# Reshaping a nanobody against a helix-turn-helix regulator

A tryptophan sits in a loop at one edge of the binding site on this helix-turn-helix transcriptional regulator from Alphaproteobacteria. Nearby helices present small alanines among polar and acidic side chains. All structures and binding outcomes described here are computed, not measured.

Target sequence: MELTQELCKAARGLKQWSVKELAEASGLSVDTLRSFESGRTKRLSVGNQNAAVTAFEAAGIEFIPENGGGAGVRFSERGVDGQ

Starting nanobody: QVQLVESGGGLVQAGGSLRLSCAASGRTEGIYAMGWFRQAQGKEREFVATIRWRDDRTYYTNSVKGRFTISRDDATNTVYLQMNSLKPEDTAIYYCAALVVTRGLGGLGSRPTYYWGQGTQVTVSS

Co-folded model of the target and the binder:
Amino acid sequence: MELTQELCKAARGLKQWSVKELAEASGLSVDTLRSFESGRTKRLSVGNQNAAVTAFEAAGIEFIPENGGGAGVRFSERGVDGQ
Amino acid sequence: QVQLVESGGGLVQAGGSLRLSCAASGRTEGIYAMGWFRQAQGKEREFVATIRWRDDRTYYTNSVKGRFTISRDDATNTVYLQMNSLKPEDTAIYYCAALVVTRGLGGLGSRPTYYWGQGTQVTVSS
């Protein structure tokens, strides 16, 4: 599954993370993430996509690939706070 | 909390091999993934490889696939990066990294945090 700029922004919205907070959680630089989300850089490398997805997944976010419908993002099965 | 001790860097000729090691100590129960990032001179730090702790699923950046292999030893909480067929482009400081999830108040505040080693220089000469 490809991490698009739209999915990345949506996932950050679900967590209410700034770009700086995503950088800290993913190990990526703020400049890398800002360039990606602004559209200046069209794609993250596969490795950097993986770093970002891993950070979101560790924080309770699930990415849904295209499967009859469009790709999406949601809280994991029960959410991170459990209630 | 988590301390990372890494070793194995050095100077090697193109086509050679190196094996990096990183031992985790301290509070290892929160580790979600471990692996390596690298930073070449004048470039931003980039992801290289990780292994997910619960199921050993591995991830690699494209430029190292087929040449690098990440693995771990459960008994010693150590991860390894076997680096084969090294190229001058692999020259960088390699940082061991551990992504740790700590429980926040109410569960929602769980915030993944990277802990980093000091870095080990890998230099591949042509």

Numbering runs sequentially along each chain, without an antibody numbering scheme. Each round changes the parent, meaning the best design so far, and is judged against it. Changes always refer to the binder.

## Round 1: Y59L

Y59L, in CDR2, is expected to help greatly. Leucine rests against target Asn50, as tyrosine did, but the surroundings shift. The backbone of binder Tyr60 gains a hydrogen bond to that asparagine, binder Leu99 reaches target Ala58, and binder Glu44 moves away from the like charge of target Asp31.

Binder Tyr32 loses target Thr54, and binder Phe47 loses its backbone hydrogen bond to target Asn48. On balance, the smaller side chain may let the nanobody settle more comfortably. Leu59 is carried forward.

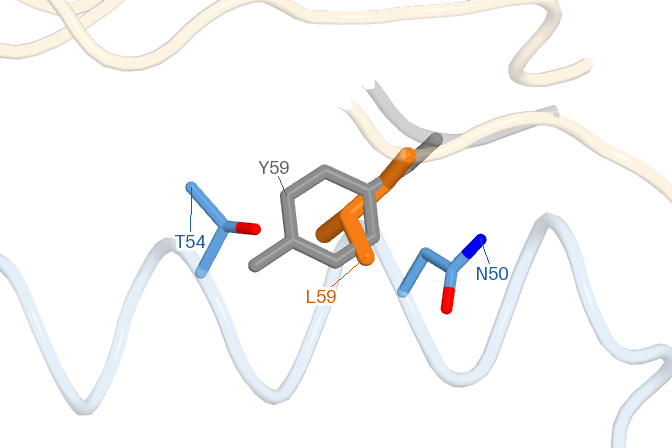
Y59L near target Asn50 and Thr54, with the old side chain in gray, the new one in orange and target residues in blue. Each close-up shows one of several predicted models, with close polar atoms joined by dashes; the discussion ignores those that don't recur across predictions.

## Round 2: L59Y and T113Y

Restoring tyrosine with L59Y while adding T113Y in CDR3 is expected to hurt. Tyr113 only grazes target Glu24, where threonine had no stable contact. Much of the earlier arrangement returns: the binder's Tyr60 hydrogen bond disappears, and its Glu44 again approaches target Asp31. This fits a preference for leucine at 59, although Tyr113's share is unknown.

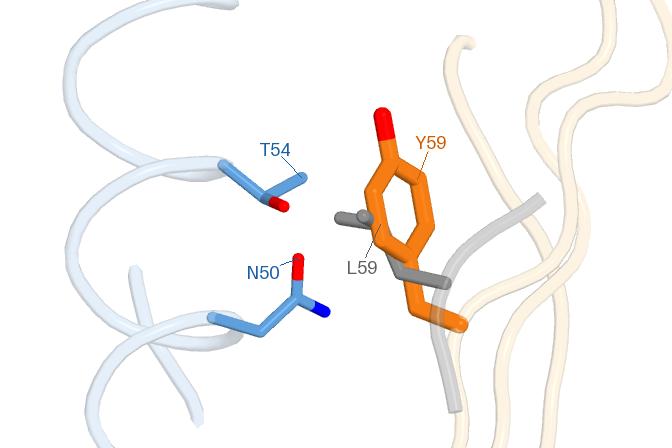
L59Y beside target Asn50 and Thr54.

## Round 3: P112L

P112L is expected to hurt badly. This CDR3 proline nestles against target Trp17, Ala58 and Ala59. Leucine keeps the alanines and adds target Ala25 and Ala55, but leaves the tryptophan, while binder Leu99 and Val101 both lose target Ala58. Proline's compact ring suits an aromatic face and stiffens the backbone, so its replacement probably unsettles the loop.

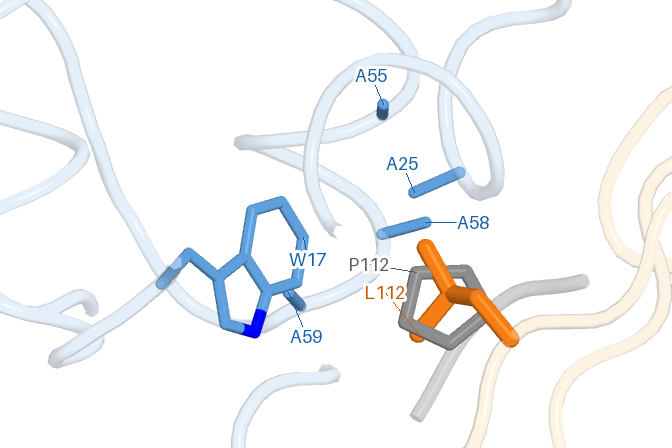
P112L among target Trp17, Ala25, Ala55, Ala58 and Ala59.

## Round 4: Y114H

With Y114H, predicted binding is essentially unchanged. The CDR3 tyrosine lies along target Ala25, Ser26 and Gly27. Histidine still touches the latter two and hydrogen-bonds to the Ala25 backbone. Elsewhere, the salt bridge from binder Arg52 to target Glu57 is lost, so gains and losses may cancel. The parent stays.

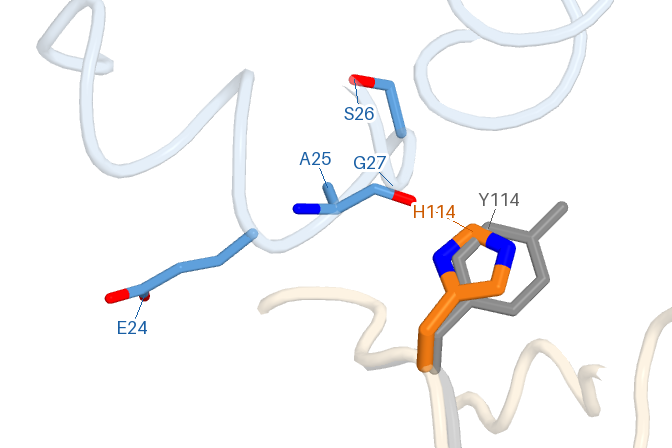
Y114H alongside target Glu24, Ala25, Ser26 and Gly27.

## Round 5: Y32V and P112L

Together, Y32V in CDR1 and P112L are expected to hurt severely. In the parent, Tyr32 and Pro112 both touch target Ala58. The variant cannot be placed reliably on the target, so its contacts cannot be interpreted. P112L is damaging alone, which leaves the effect of valine unresolved.

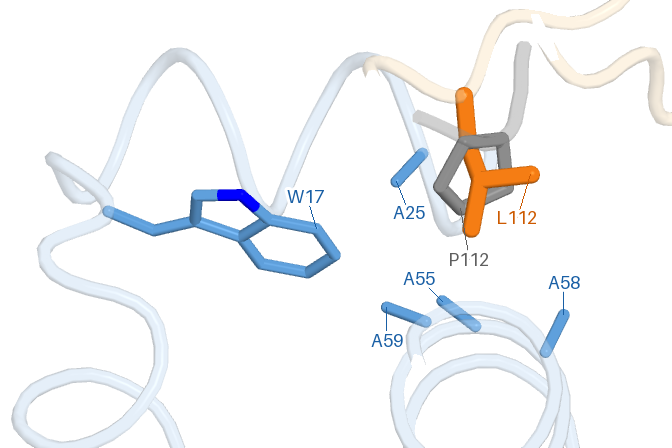
P112L with target Trp17, Ala25, Ala55, Ala58 and Ala59.

## Round 6: R52P

The CDR2 change R52P is expected to hurt. Arginine forms a salt bridge with target Glu57, whereas proline makes no lasting contact. Losing the charge pair is the simplest explanation, though proline could also strain the backbone.

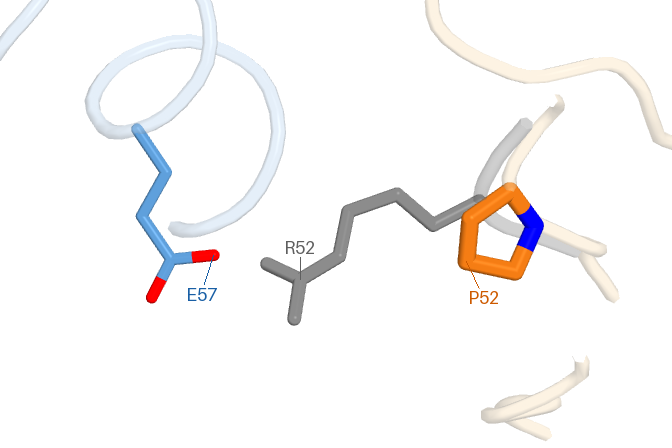
R52P near target Glu57.

## Round 7: T50N

T50N, also in CDR2, is expected to help. Threonine has no consistent partner here, but asparagine hydrogen-bonds to target Thr54. Its amide extends slightly farther and can both donate and accept hydrogen bonds, which probably suits the target's hydroxyl. Binder Tyr32 also gains contact with target Thr54 and Glu57. Asn50 joins Leu59 in the parent.

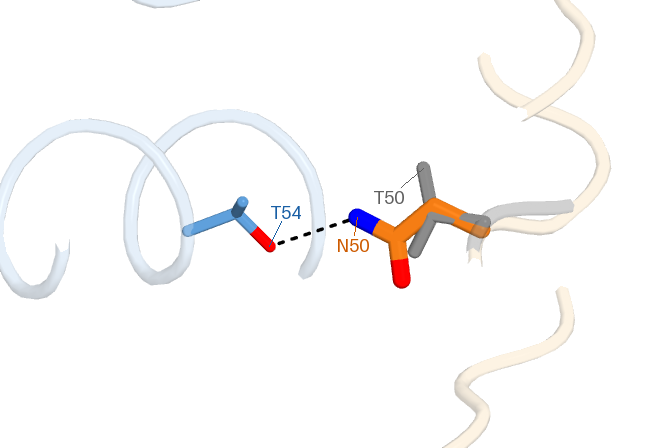
T50N next to target Thr54.

## Round 8: S110A and Y114M

The CDR3 pair S110A and Y114M is expected to help. Ser110 brushes target Lys15, Trp17 and Ala59, while alanine brushes only Ala59. Methionine narrows the tyrosine's footprint to target Ser26, and binder Thr61 loses a hydrogen bond to the backbone of target Gly47.

These losses do not explain the improvement, and neither change can be credited separately. Both are carried forward.

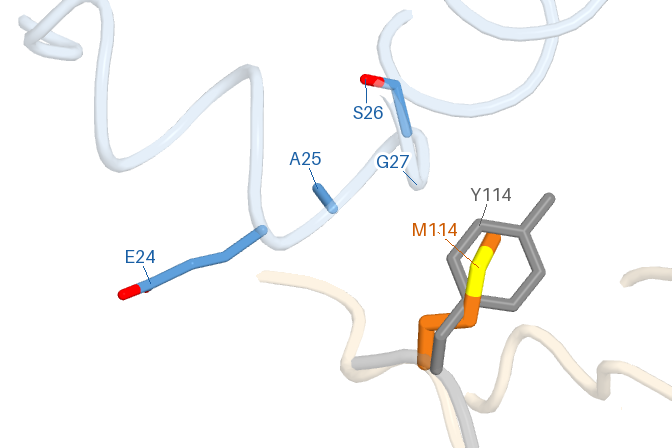
Y114M beside target Glu24, Ala25, Ser26 and Gly27.

## Round 9: M114L

M114L is expected to make little difference. Leucine touches target Ala25 in place of Ser26, and binder Arg45 loses its hydrogen bond to the backbone of target Gly27. This patch apparently accepts either nonpolar side chain. Methionine stays.

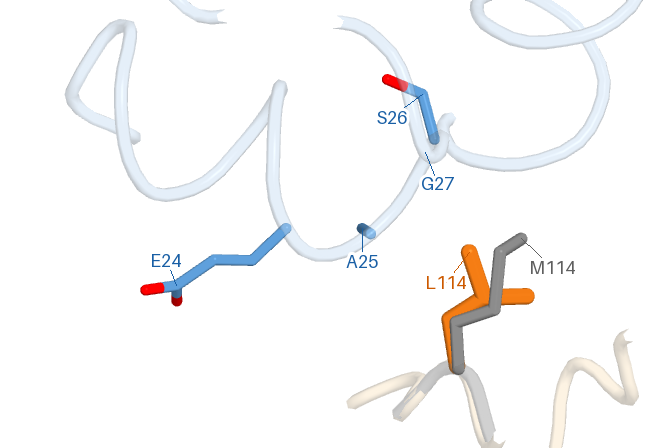
M114L near target Glu24, Ala25, Ser26 and Gly27.

## Round 10: R52Y and M114S

Combining R52Y with M114S is expected to hurt. Tyr52 leans on target Thr54 and hydrogen-bonds to it and to Glu57, but cannot form arginine's salt bridge. Ser114 trades contact with target Ser26 for a hydrogen bond to the Ala25 backbone, and binder Glu44 again nears target Asp31. Neutral hydrogen bonds may be poor substitutes for the charge pair, although either change could be responsible.

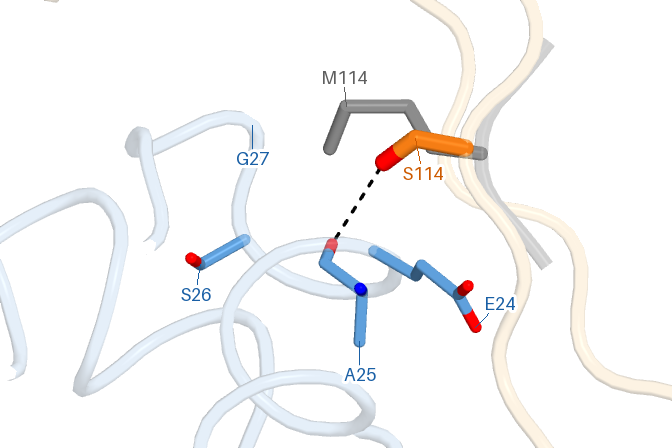
M114S with target Glu24, Ala25, Ser26 and Gly27.

## Round 11: R103W and L108Y

R103W and L108Y, both in CDR3, leave predicted binding about level. Neither arginine nor tryptophan at 103 holds on to the target. Tyrosine at 108 gives up leucine's contact with target Phe75, suggesting that this nonpolar contact contributes little. Neither change is kept.

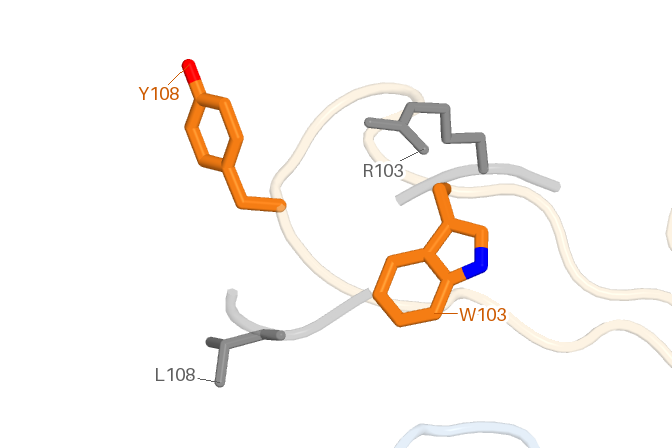
L108Y and R103W, with the old binder overlaid on the new pose and no target residue near enough to draw.

## Round 12: L108H

L108H is expected to neither help nor hurt. The more polar histidine also leaves target Phe75 and only skims target Lys15. This single change supports the inference that the Phe75 contact is dispensable. The parent keeps leucine.

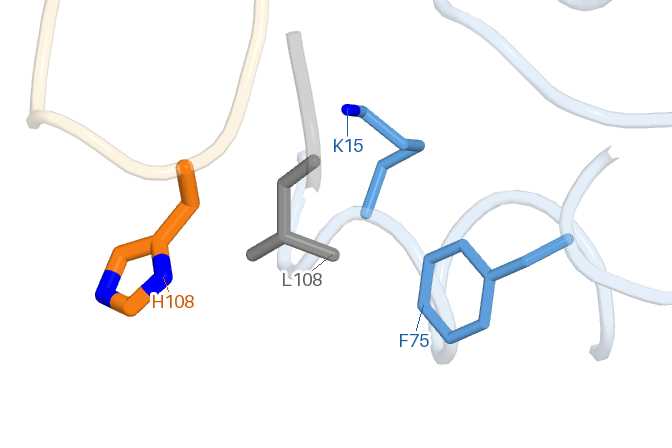
L108H with target Lys15 and Phe75.

## Round 13: R111H

Little change is expected from R111H. This CDR3 arginine lies against target Glu21 and forms a salt bridge with it, while histidine finds no regular partner. The backbone of binder Ala110 gains a hydrogen bond to target Lys15, which might compensate, or the bridge may simply be worth little. Arginine stays.

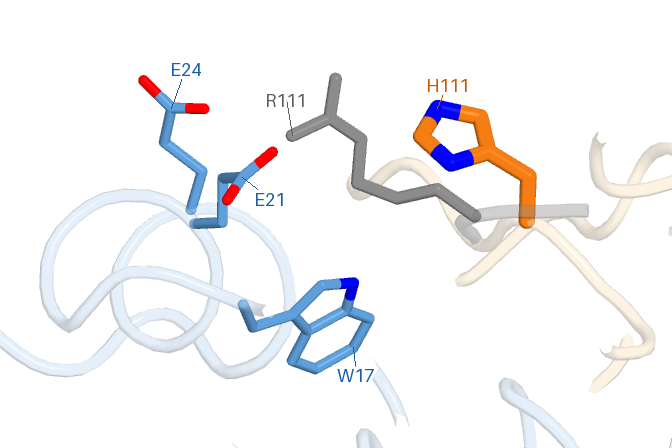
R111H near target Trp17, Glu21 and Glu24.

## Round 14: R103N

R103N is expected to be neutral. Asparagine, like arginine and tryptophan, makes no persistent target contact, so the size and charge of this side chain seem to matter little. The parent is unchanged.

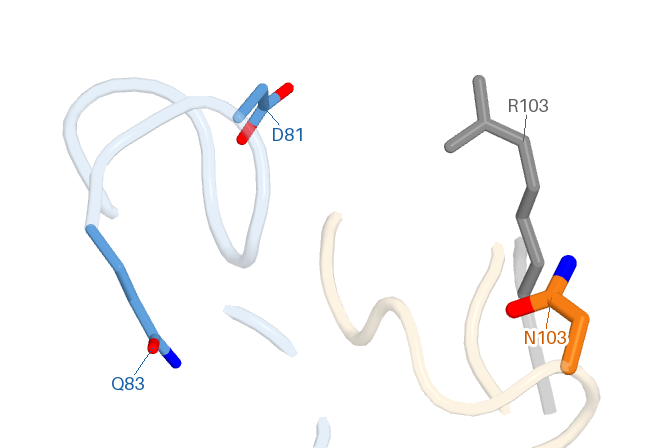
R103N with target Asp81 and Gln83.

## Round 15: R111K

Predicted binding holds steady with R111K, which is not kept. Lysine preserves the positive charge but loses the contact with target Glu21, and no new contact replaces it. The bridge therefore looks optional, perhaps because water competes well for these charges.

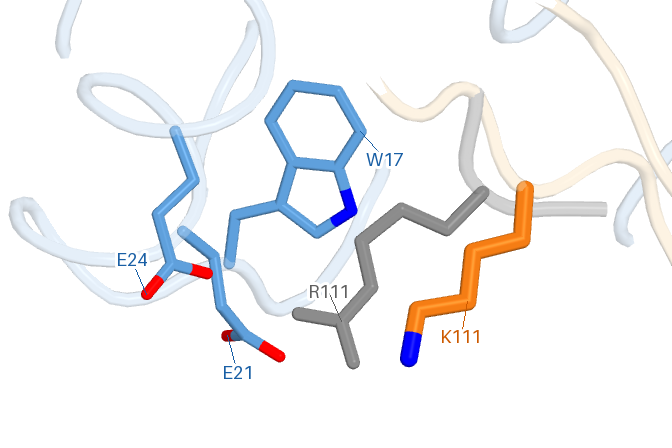
R111K near target Trp17, Glu21 and Glu24.

## Round 16: L99I and M114Y

The CDR3 changes L99I and M114Y are expected to hurt greatly. Leu99 spans target Thr54 and Ala58, but isoleucine, which branches closer to the backbone, reaches only Thr54. Tyr114 touches target Ala25 and Ser26 and hydrogen-bonds to the Ser26 backbone, while binder Thr61 regains its bond to target Gly47.

Losing Ala58 may matter, as that contact also disappears in round 3. However, the tyrosine undoes part of round 8, so the blame cannot be assigned to isoleucine alone.

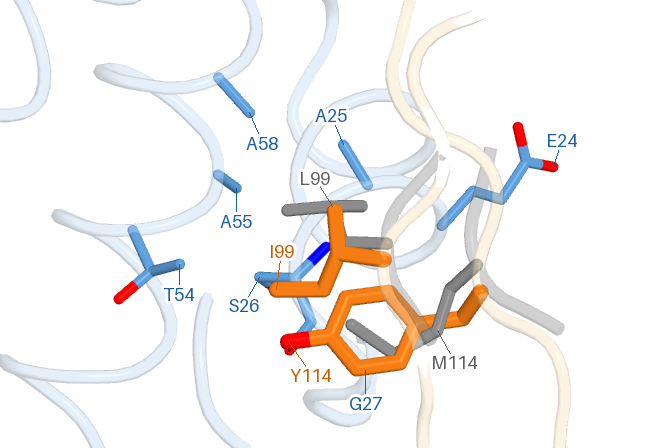
M114Y and L99I with target Glu24, Ala25, Ser26, Gly27, Thr54, Ala55 and Ala58.

## The resulting design

The best design comes from round 8 and carries T50N, Y59L, S110A and Y114M. Its interface is confidently modelled, and it is predicted to bind far better than the starting nanobody.

Final sequence: QVQLVESGGGLVQAGGSLRLSCAASGRTEGIYAMGWFRQAQGKEREFVANIRWRDDRTLYTNSVKGRFTISRDDATNTVYLQMNSLKPEDTAIYYCAALVVTRGLGGLGARPTMYWGQGTQVTVSS

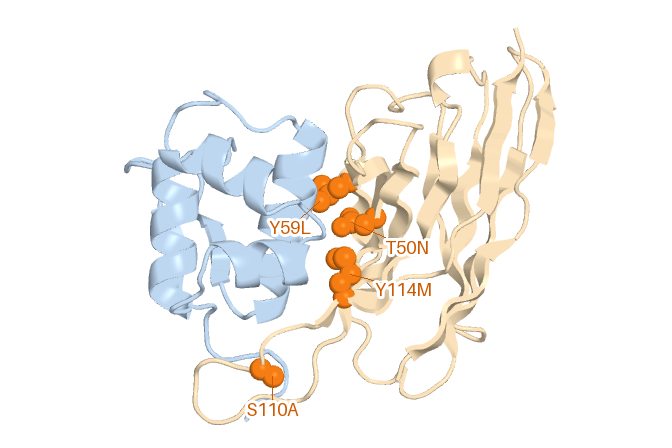
The final complex, with the target in pale blue, the binder in pale orange and side chains that differ from the start as orange spheres.

## What this target wants

The predictions favor a close fit along the target helix running from Asn50 to Ala59. On the binder, that means leucine rather than tyrosine at 59, a hydrogen-bonding asparagine at 50 facing target Thr54, and arginine at 52 facing target Glu57. They also favor the compact Pro112 against target Trp17, with binder Tyr32, Leu99 and Val101 gathered around target Ala58. Binder framework residues Phe37, Glu44, Arg45, Phe47 and Trp116 supply further contacts, but their importance is untested.

At binder position 114, methionine and leucine do about equally well with Ala110 present. Positions 103, 108 and 111 tolerate every substitution tried. The predictions argue against replacing Pro112 with leucine, giving up Arg52, or pairing Ile99 with Tyr114. Extra hydrogen bonds alone do not ensure better predicted binding, especially when existing contacts along the helix are lost.